Student: Which surface of the target, a bacterial HicB family antitoxin, does this minibinder cover?

The target: MEYKGYVGKVEFDDEAGIFHGEVLDTRDVITFQGSSVAELKTAFQESIDDYLAFCKQRGEEPNKPFSGQFVARIPPELHRQVNLAASISGKSLNAWVVEQLQAAVAHIKSMKAAKTTRKGKQKSQRAEKHA

The starting binder: QKYSEEERKAVARELVKEARRAFFSAMKELGPEGRELLRDFQRAFRLLARSDDLEEIRSSGEAHLAALREKILKALAEARQ

This is the structural model for those sequences.
């Protein structure tokens, strides 16, 4: 089920006669429940509305599932260069950018693994401006 | 120190399920008041579930569950007068 961009998953607890609901792909734990489909749908929508109000009262950004879409604003010359690189590679702009982002993320994971092995914790603290 | 998001959510999920198994019928009997008690529990639990310490989630979660139990029992006693 879906409401305001949030996706809910339900599990039936046969012994208790309860549907247990949970919102997917959020760091915050958002739950809901019901004993009928109608009650469950209502509880799901109310739980999301309450979560959004809770975040607003606290001045916090609500945790949302990642859509896979965002806007990047880049220098015009870089935009031209990226478009050319994608064309030369025989790929759409989007496909080429996705590949580069995947490679960059993989590289960072590899660097973090190497630093963990070397226990380089103090290096990052010394790189701060006046720590 | 590095508990996965899944581990934190699993502990929180089990505590919420325990509350429902124990009190769902009572909360439905109370109507709007019961729904508000459950919502307050869920709100408090959202903050607790952000902890990086699974032992804190369990111990404080059990304290929140005990507090919910007392509120439910009090509300039921008042409703049956």
């Amino acid at each position: 089920m879906e409401y305001k961009g949030y996706v809910g998953k339900v599990e039936f607890d046969d012994e208790a006669g309860i549907f247990h609901g949970e919102v997917l792909d959020t760091r915050d734990v958002i739950t809901f429940q019901g004993s009928s489909v109608a009650e469950l749908k209502t509880a799901f929508q109310e739980s999301i509305d309450d979560y959004l109000a809770f975040c607003k009262q606290r001045g916090e950004e609500p945790n949302k599932p990642f859509s896979g879409q965002f806007v990047a604003r880049i220098p015009p010359e870089l935009h031209r260069q990226v478009n050319l690189a994608a064309s030369i590679s025989g790929k759409s702009l989007n496909a080429w950018v996705v590949e580069q982002l995947q490679a960059a993320v993989a590289h960072i994971k590899s660097m973090k693994a190497a630093k963990t092995t070397r226990k380089g914790k103090q290096k990052s603290q010394r790189a701060e401006k006046h720590a | 120190q590095k508990y996965s998001e899944e581990e934190r959510k699993a502990v929180a999920r089990e505590l919420v399920k325990e509350a429902r198994r124990a009190f769902f019928s009572a909360m439905k009997e109370l109507g709007p008041e019961g729904r508000e008690l459950l919502r307050d529990f869920q709100r408090a639990f959202r903050l607790l579930a952000r902890s990086d310490d699974l032992e804190e989630i369990r111990s404080s979660g059990e304290a929140h569950l005990a507090a919910l139990r007392e509120k439910i029992l009090k509300a039921l006693a008042e409703a049956r007068q």

Tutor: Two binder helices lie across the target's strands, adjoining loops and a helix. Every structure and outcome here is computed, and none is measured.

Student: What's the binding outcome of tyrosine in place of binder Glu5, which touches target Arg27 and hydrogen-bonds to its backbone, plus histidine in place of Leu38, against target Gln33?

Tutor: A predicted improvement, making this the current lead. Both keep their partners, though the hydrogen bond goes. Either substitution could be responsible.

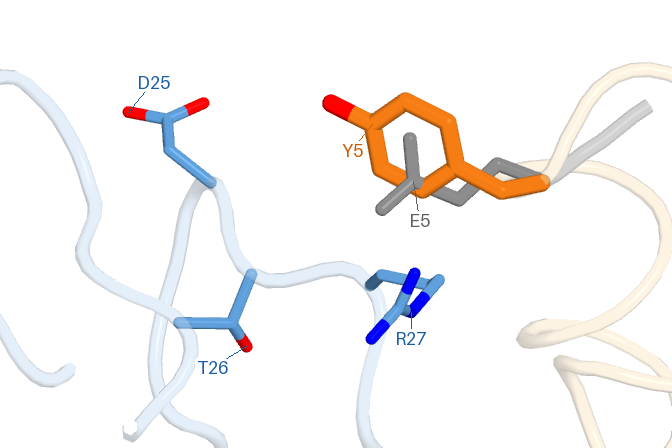
Tyrosine replacing Glu5 near target Arg27, with the old side chain gray, the new orange and target residues blue. Dashes in these pictures mark polar contacts in a single prediction; the discussion ignores those that don't recur across predictions.

Student: Does binding suffer with leucine in place of Phe24, glutamate in place of Arg43 and lysine in place of Phe45? In order, they contact target Ile18 and Gln33, pair with Asp50, and graze Val29.

Tutor: Yes, predicted strength falls sharply, and no reliable binding arrangement emerges. Glutamate may repel target Asp50, but the effects are inseparable.

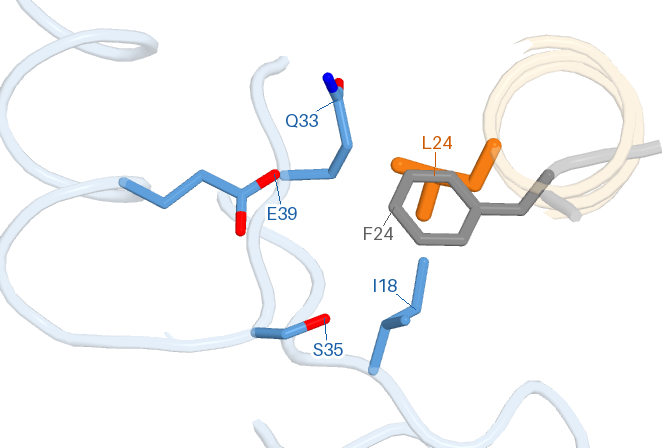
Leucine replacing Phe24, overlaid near target Ile18 and Gln33.

Student: Would you expect a looser hold with tyrosine in place of Lys9 and asparagine in place of both Arg13 and Arg21? The first two pair with target Glu22, the last with Asp13 and Glu15.

Tutor: Yes, much looser in the model. The binder shifts: Tyr9 meets target Arg27 and Asp28, Asn13 meets Val29, and Asn21 has no lasting partner. Losing those salt bridges probably hurts.

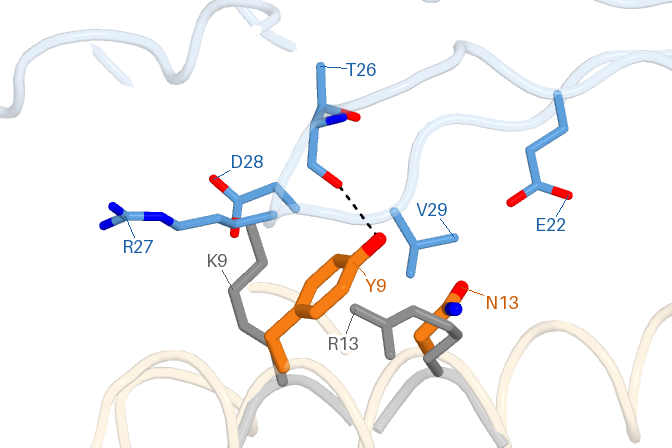
Tyrosine replacing Lys9 and asparagine replacing Arg13, near target Glu22, Arg27 and Val29.

Student: What is the expected outcome of glutamate in place of Lys17, which pairs with target Glu11 and rests on His20?

Tutor: Binding is predicted to be much diminished. Glu17 only brushes His20 and the salt bridge disappears, suggesting that target Glu11 favors a positive neighbor.

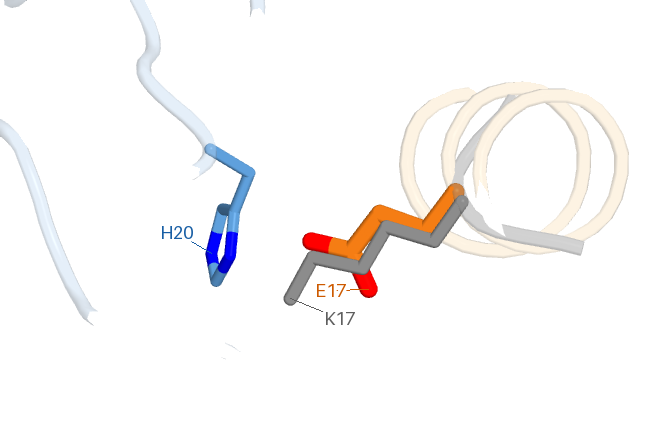
Glutamate replacing Lys17 near target His20.

Student: What comes of tyrosine in place of that same Lys17, with glutamate in place of Arg50, which touches target Arg27 and pairs with Asp28 and Glu60?

Tutor: A large predicted reduction, with the binder's placement left uncertain. Both substitutions remove positive charges facing target acids, a plausible cause.

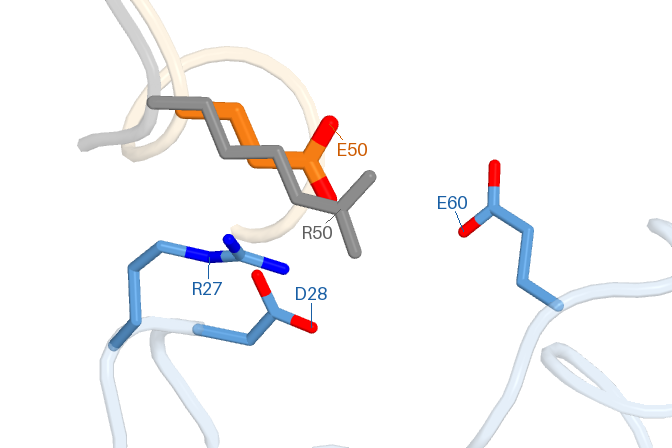
Glutamate replacing Arg50, overlaid near target Arg27, Asp28 and Glu60.

Student: Does alanine in place of Val16, which sits against target Thr31, sacrifice strength?

Tutor: Yes, predicted strength drops. Alanine scarcely reaches Thr31, so it is probably too small to fill the space.

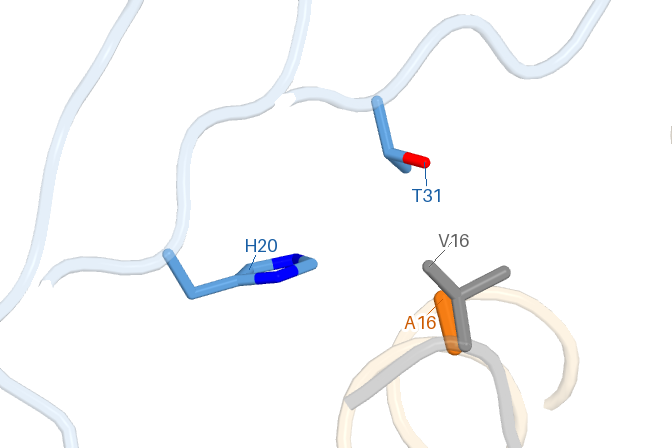
Alanine replacing Val16 near target His20 and Thr31.

Student: Would tryptophan in place of Phe24, lying on target Ile18 and Gln33, loosen the hold?

Tutor: No, the modelled hold tightens, and this becomes the current lead. The partners are unchanged; the larger ring may cover them better.

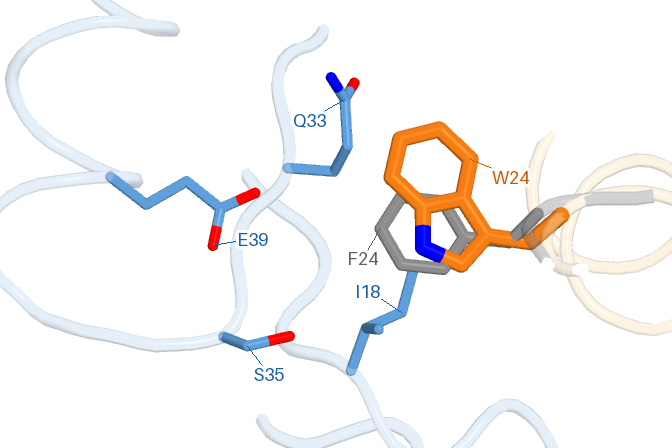
Tryptophan replacing Phe24 near target Ile18 and Gln33.

Student: What do you expect from histidine in place of Gln1, isoleucine in place of Arg20 and tyrosine in place of Arg46? Gln1 has no stable partner. Arg20 touches target Ile18 and hydrogen-bonds to His20, Thr31, Phe32 and Gln33. Arg46 pairs with Asp50 and touches Tyr51 and Phe54.

Tutor: Binding is predicted to improve, and all three carry forward in the current lead. His1 stays free, and Ile20 rests on target Ile18 and Gln33 without the hydrogen bonds. Tyr46 nestles against Ile30, Tyr51 and Phe54 and hydrogen-bonds to Asp50. Better nonpolar packing may explain it, though no substitution is isolated.

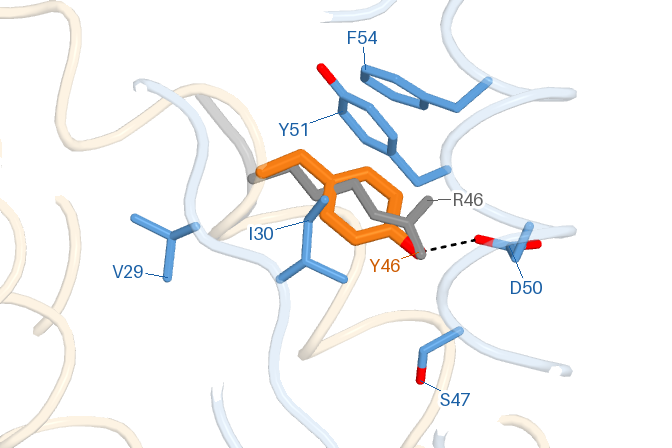
Tyrosine replacing Arg46 among target Ile30, Asp50, Tyr51 and Phe54.

Student: What's the outcome of glutamine in place of Glu6, near the like-charged target Asp25, with leucine in place of Arg50, partner to Asp28 and Glu60?

Tutor: A predicted reduction. Gln6 makes no persistent contact, and Leu50 keeps only target Arg27. The lost salt bridges likely outweigh any relief from repulsion.

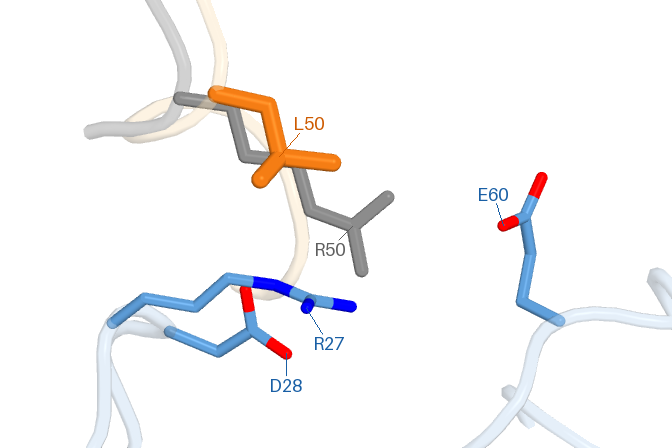
Leucine replacing Arg50 near target Arg27, Asp28 and Glu60.

Student: Is strength sacrificed with isoleucine in place of Val16, arginine in place of Ile20 and arginine in place of Gln42? In order, they touch target His20 and Thr31, Ile18 and Gln33, and Thr31's backbone.

Tutor: No, predicted strength is about the same, and the current lead stays. Ile16 makes only glancing contacts, Arg20 bonds to target Asp13 and His20, and Arg42 to Ser47. Gains and losses may cancel.

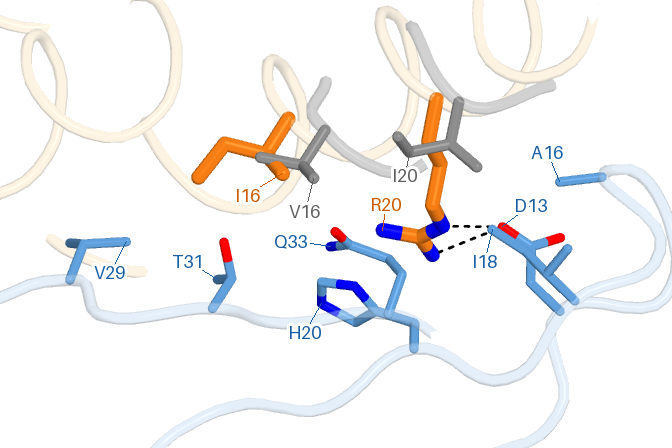
Arginine replacing Ile20 and isoleucine replacing Val16, near target Asp13, His20 and Thr31.

Student: Would isoleucine in place of Val16 alone, against target His20 and Thr31, loosen the hold?

Tutor: No, the expected hold is essentially unchanged, so valine stays. Isoleucine skims those residues, Val29 and Gln33; its extra carbon seems to add little.

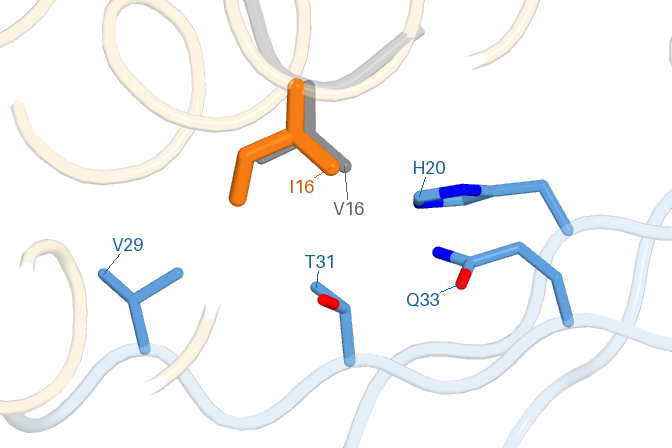
Isoleucine replacing Val16 near target His20, Val29, Thr31 and Gln33.

Student: What is expected of lysine in place of that Val16, with isoleucine in place of Tyr3, which has no regular partner?

Tutor: Binding is expected to diminish. Ile3 stays free, while Lys16 hydrogen-bonds to target Thr31 but leaves His20. A charged chain may fit poorly here, though Ile3 could contribute.

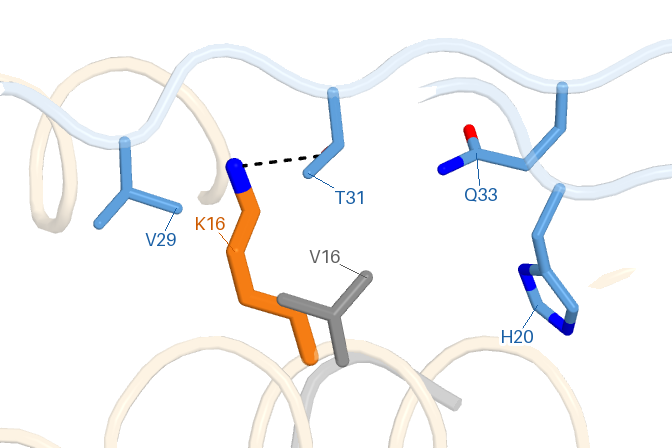
Lysine replacing Val16 near target His20 and Thr31.

Student: What's the outcome of tyrosine in place of Ala49, which lightly touches target Arg27 and Val29?

Tutor: A large predicted reduction. The ring contacts both and Asp28, but binder Tyr46 loses its backbone hydrogen bond to target Val29. The bulk may wedge the chains apart.

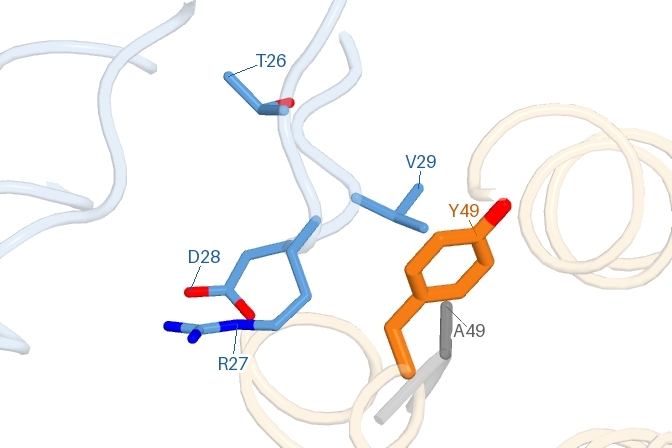
Tyrosine replacing Ala49 beside target Arg27, Asp28 and Val29.

Student: Does tyrosine in place of Arg50, with its salt bridges to target Asp28 and Glu60, cost strength?

Tutor: Yes, computed strength falls. Tyrosine touches and hydrogen-bonds to target Arg27, which apparently cannot make up for the lost charge pairing.

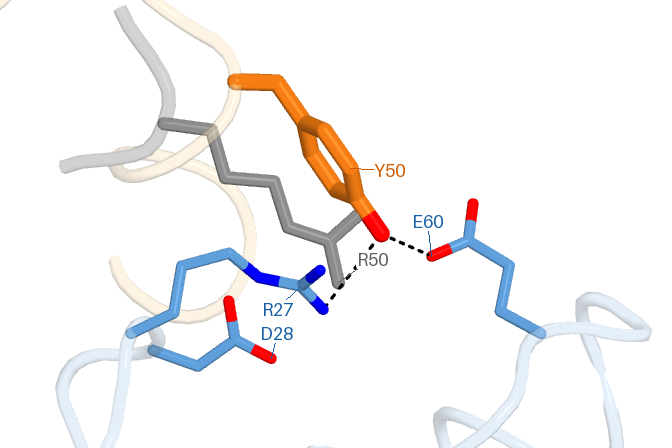
Tyrosine replacing Arg50 near target Arg27, Asp28 and Glu60.

Student: Would the hold loosen with glycine in place of Ala12, isoleucine in place of Lys17 and lysine in place of Arg50? In order, their partners include target Val29, Glu11 and His20, and Asp28 and Glu60.

Tutor: Yes, it loosens in the prediction. Gly12 hardly meets Val29, Ile17 keeps only His20, and Lys50 only Glu60. Any of these losses could matter, as could glycine's tendency to destabilize helices.

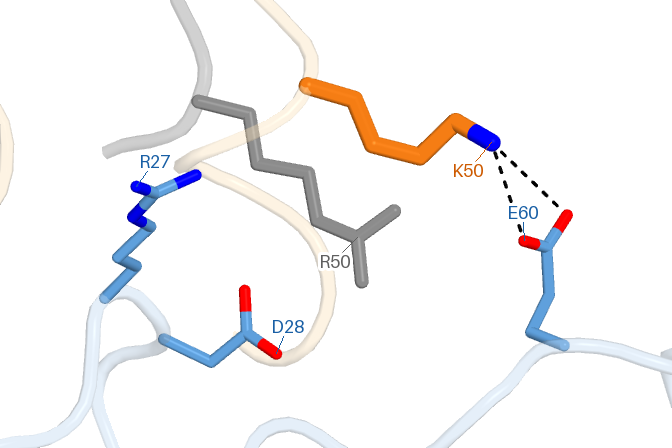
Lysine replacing Arg50 near target Arg27, Asp28 and Glu60.

Student: What is expected of asparagine in place of Trp24, on target Ile18 and Gln33, with serine in place of Arg39, which hydrogen-bonds to Ser47 and touches Asp50?

Tutor: Modelled binding diminishes. Asn24 just grazes Ile18, and Ser39 just grazes Asp50. Both seem too short to preserve the contacts.

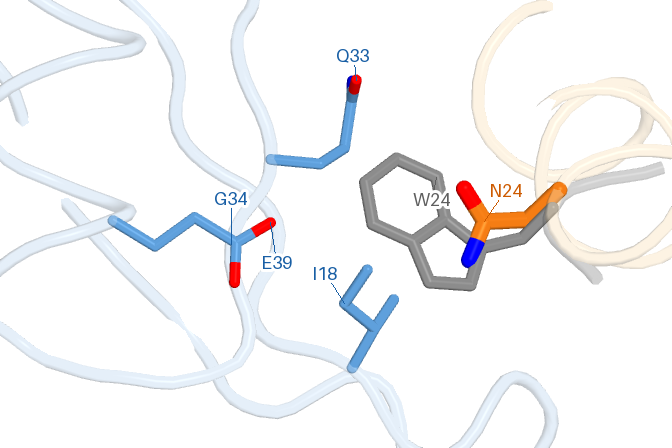
Asparagine replacing Trp24 near target Ile18 and Gln33.

Student: What's the outcome of histidine in place of Arg21, paired with target Asp13 and Glu15, and methionine in place of Phe45, which brushes Val29?

Tutor: A predicted reduction. Met45 loses touch, and His21 hydrogen-bonds to Asp13 but forms no salt bridge. Mostly uncharged, histidine probably suits this acidic spot less well.

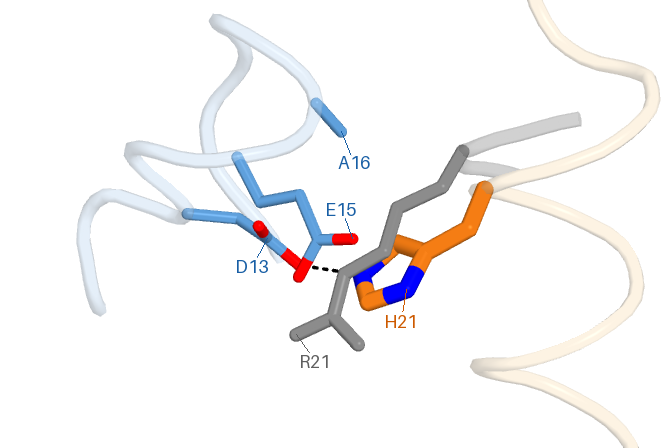
Histidine replacing Arg21 near target Asp13, Glu15 and Ala16.

Student: Is strength sacrificed with alanine in place of Lys2, which lacks a firm contact, and asparagine in place of Tyr46, against target Ile30, Asp50, Tyr51 and Phe54?

Tutor: Yes, predicted strength declines. Ala2 stays free. Asn46 bonds to target Val29's backbone and keeps Tyr51 and Phe54, but loses Ile30 and Asp50, the likelier cause.

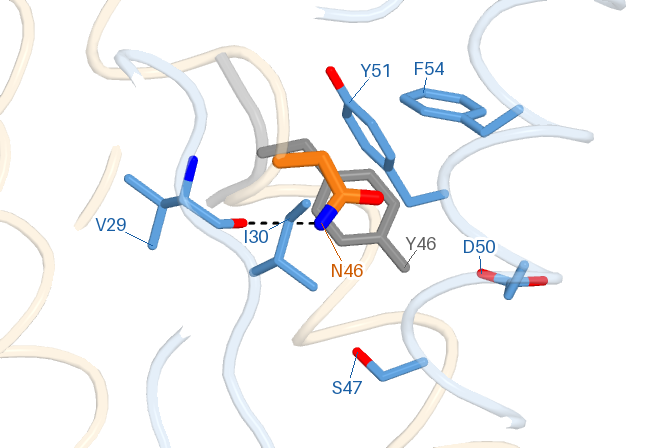
Asparagine replacing Tyr46 among target Val29, Ile30, Asp50, Tyr51 and Phe54.

Student: Which candidate is best overall?

Tutor: The one carrying His1, Tyr5, Ile20, Trp24, His38 and Tyr46. It is predicted to bind far better than the start, with a confidently modelled interface.

Its sequence: HKYSYEERKAVARELVKEAIRAFWSAMKELGPEGRELHRDFQRAFYLLARSDDLEEIRSSGEAHLAALREKILKALAEARQ

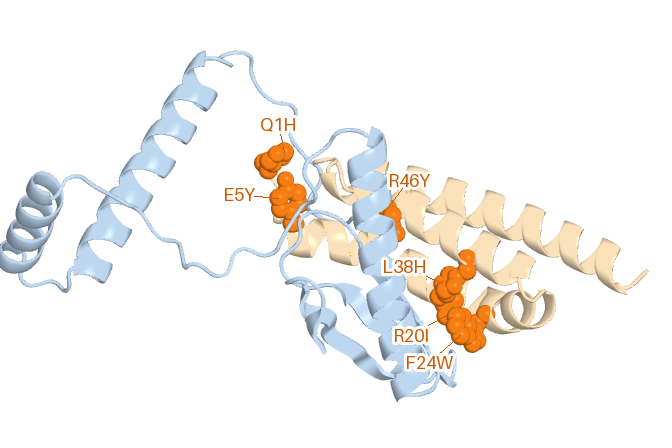
The final complex, with the target pale blue, the binder pale orange and side chains differing from the start as orange spheres.

Student: What does this target want from a binder?

Tutor: The predictions favor nonpolar packing flanked by positive charge. On the binder, that means tryptophan at 24 over target Ile18 and Gln33, valine or isoleucine at 16 near Thr31, and probably tyrosine at 46 against Ile30, Tyr51 and Phe54. Position 20 appears to accept isoleucine or arginine.

They also favor binder Lys17 facing target Glu11, and Arg50 facing Asp28 and Glu60. Binder Lys9, Arg13, Arg21 and Arg43 pair with target acids too, though their support comes only from combined substitutions. Avoid removing or reversing those charges, shrinking positions 16, 24 or 46, or putting a bulky ring at 49.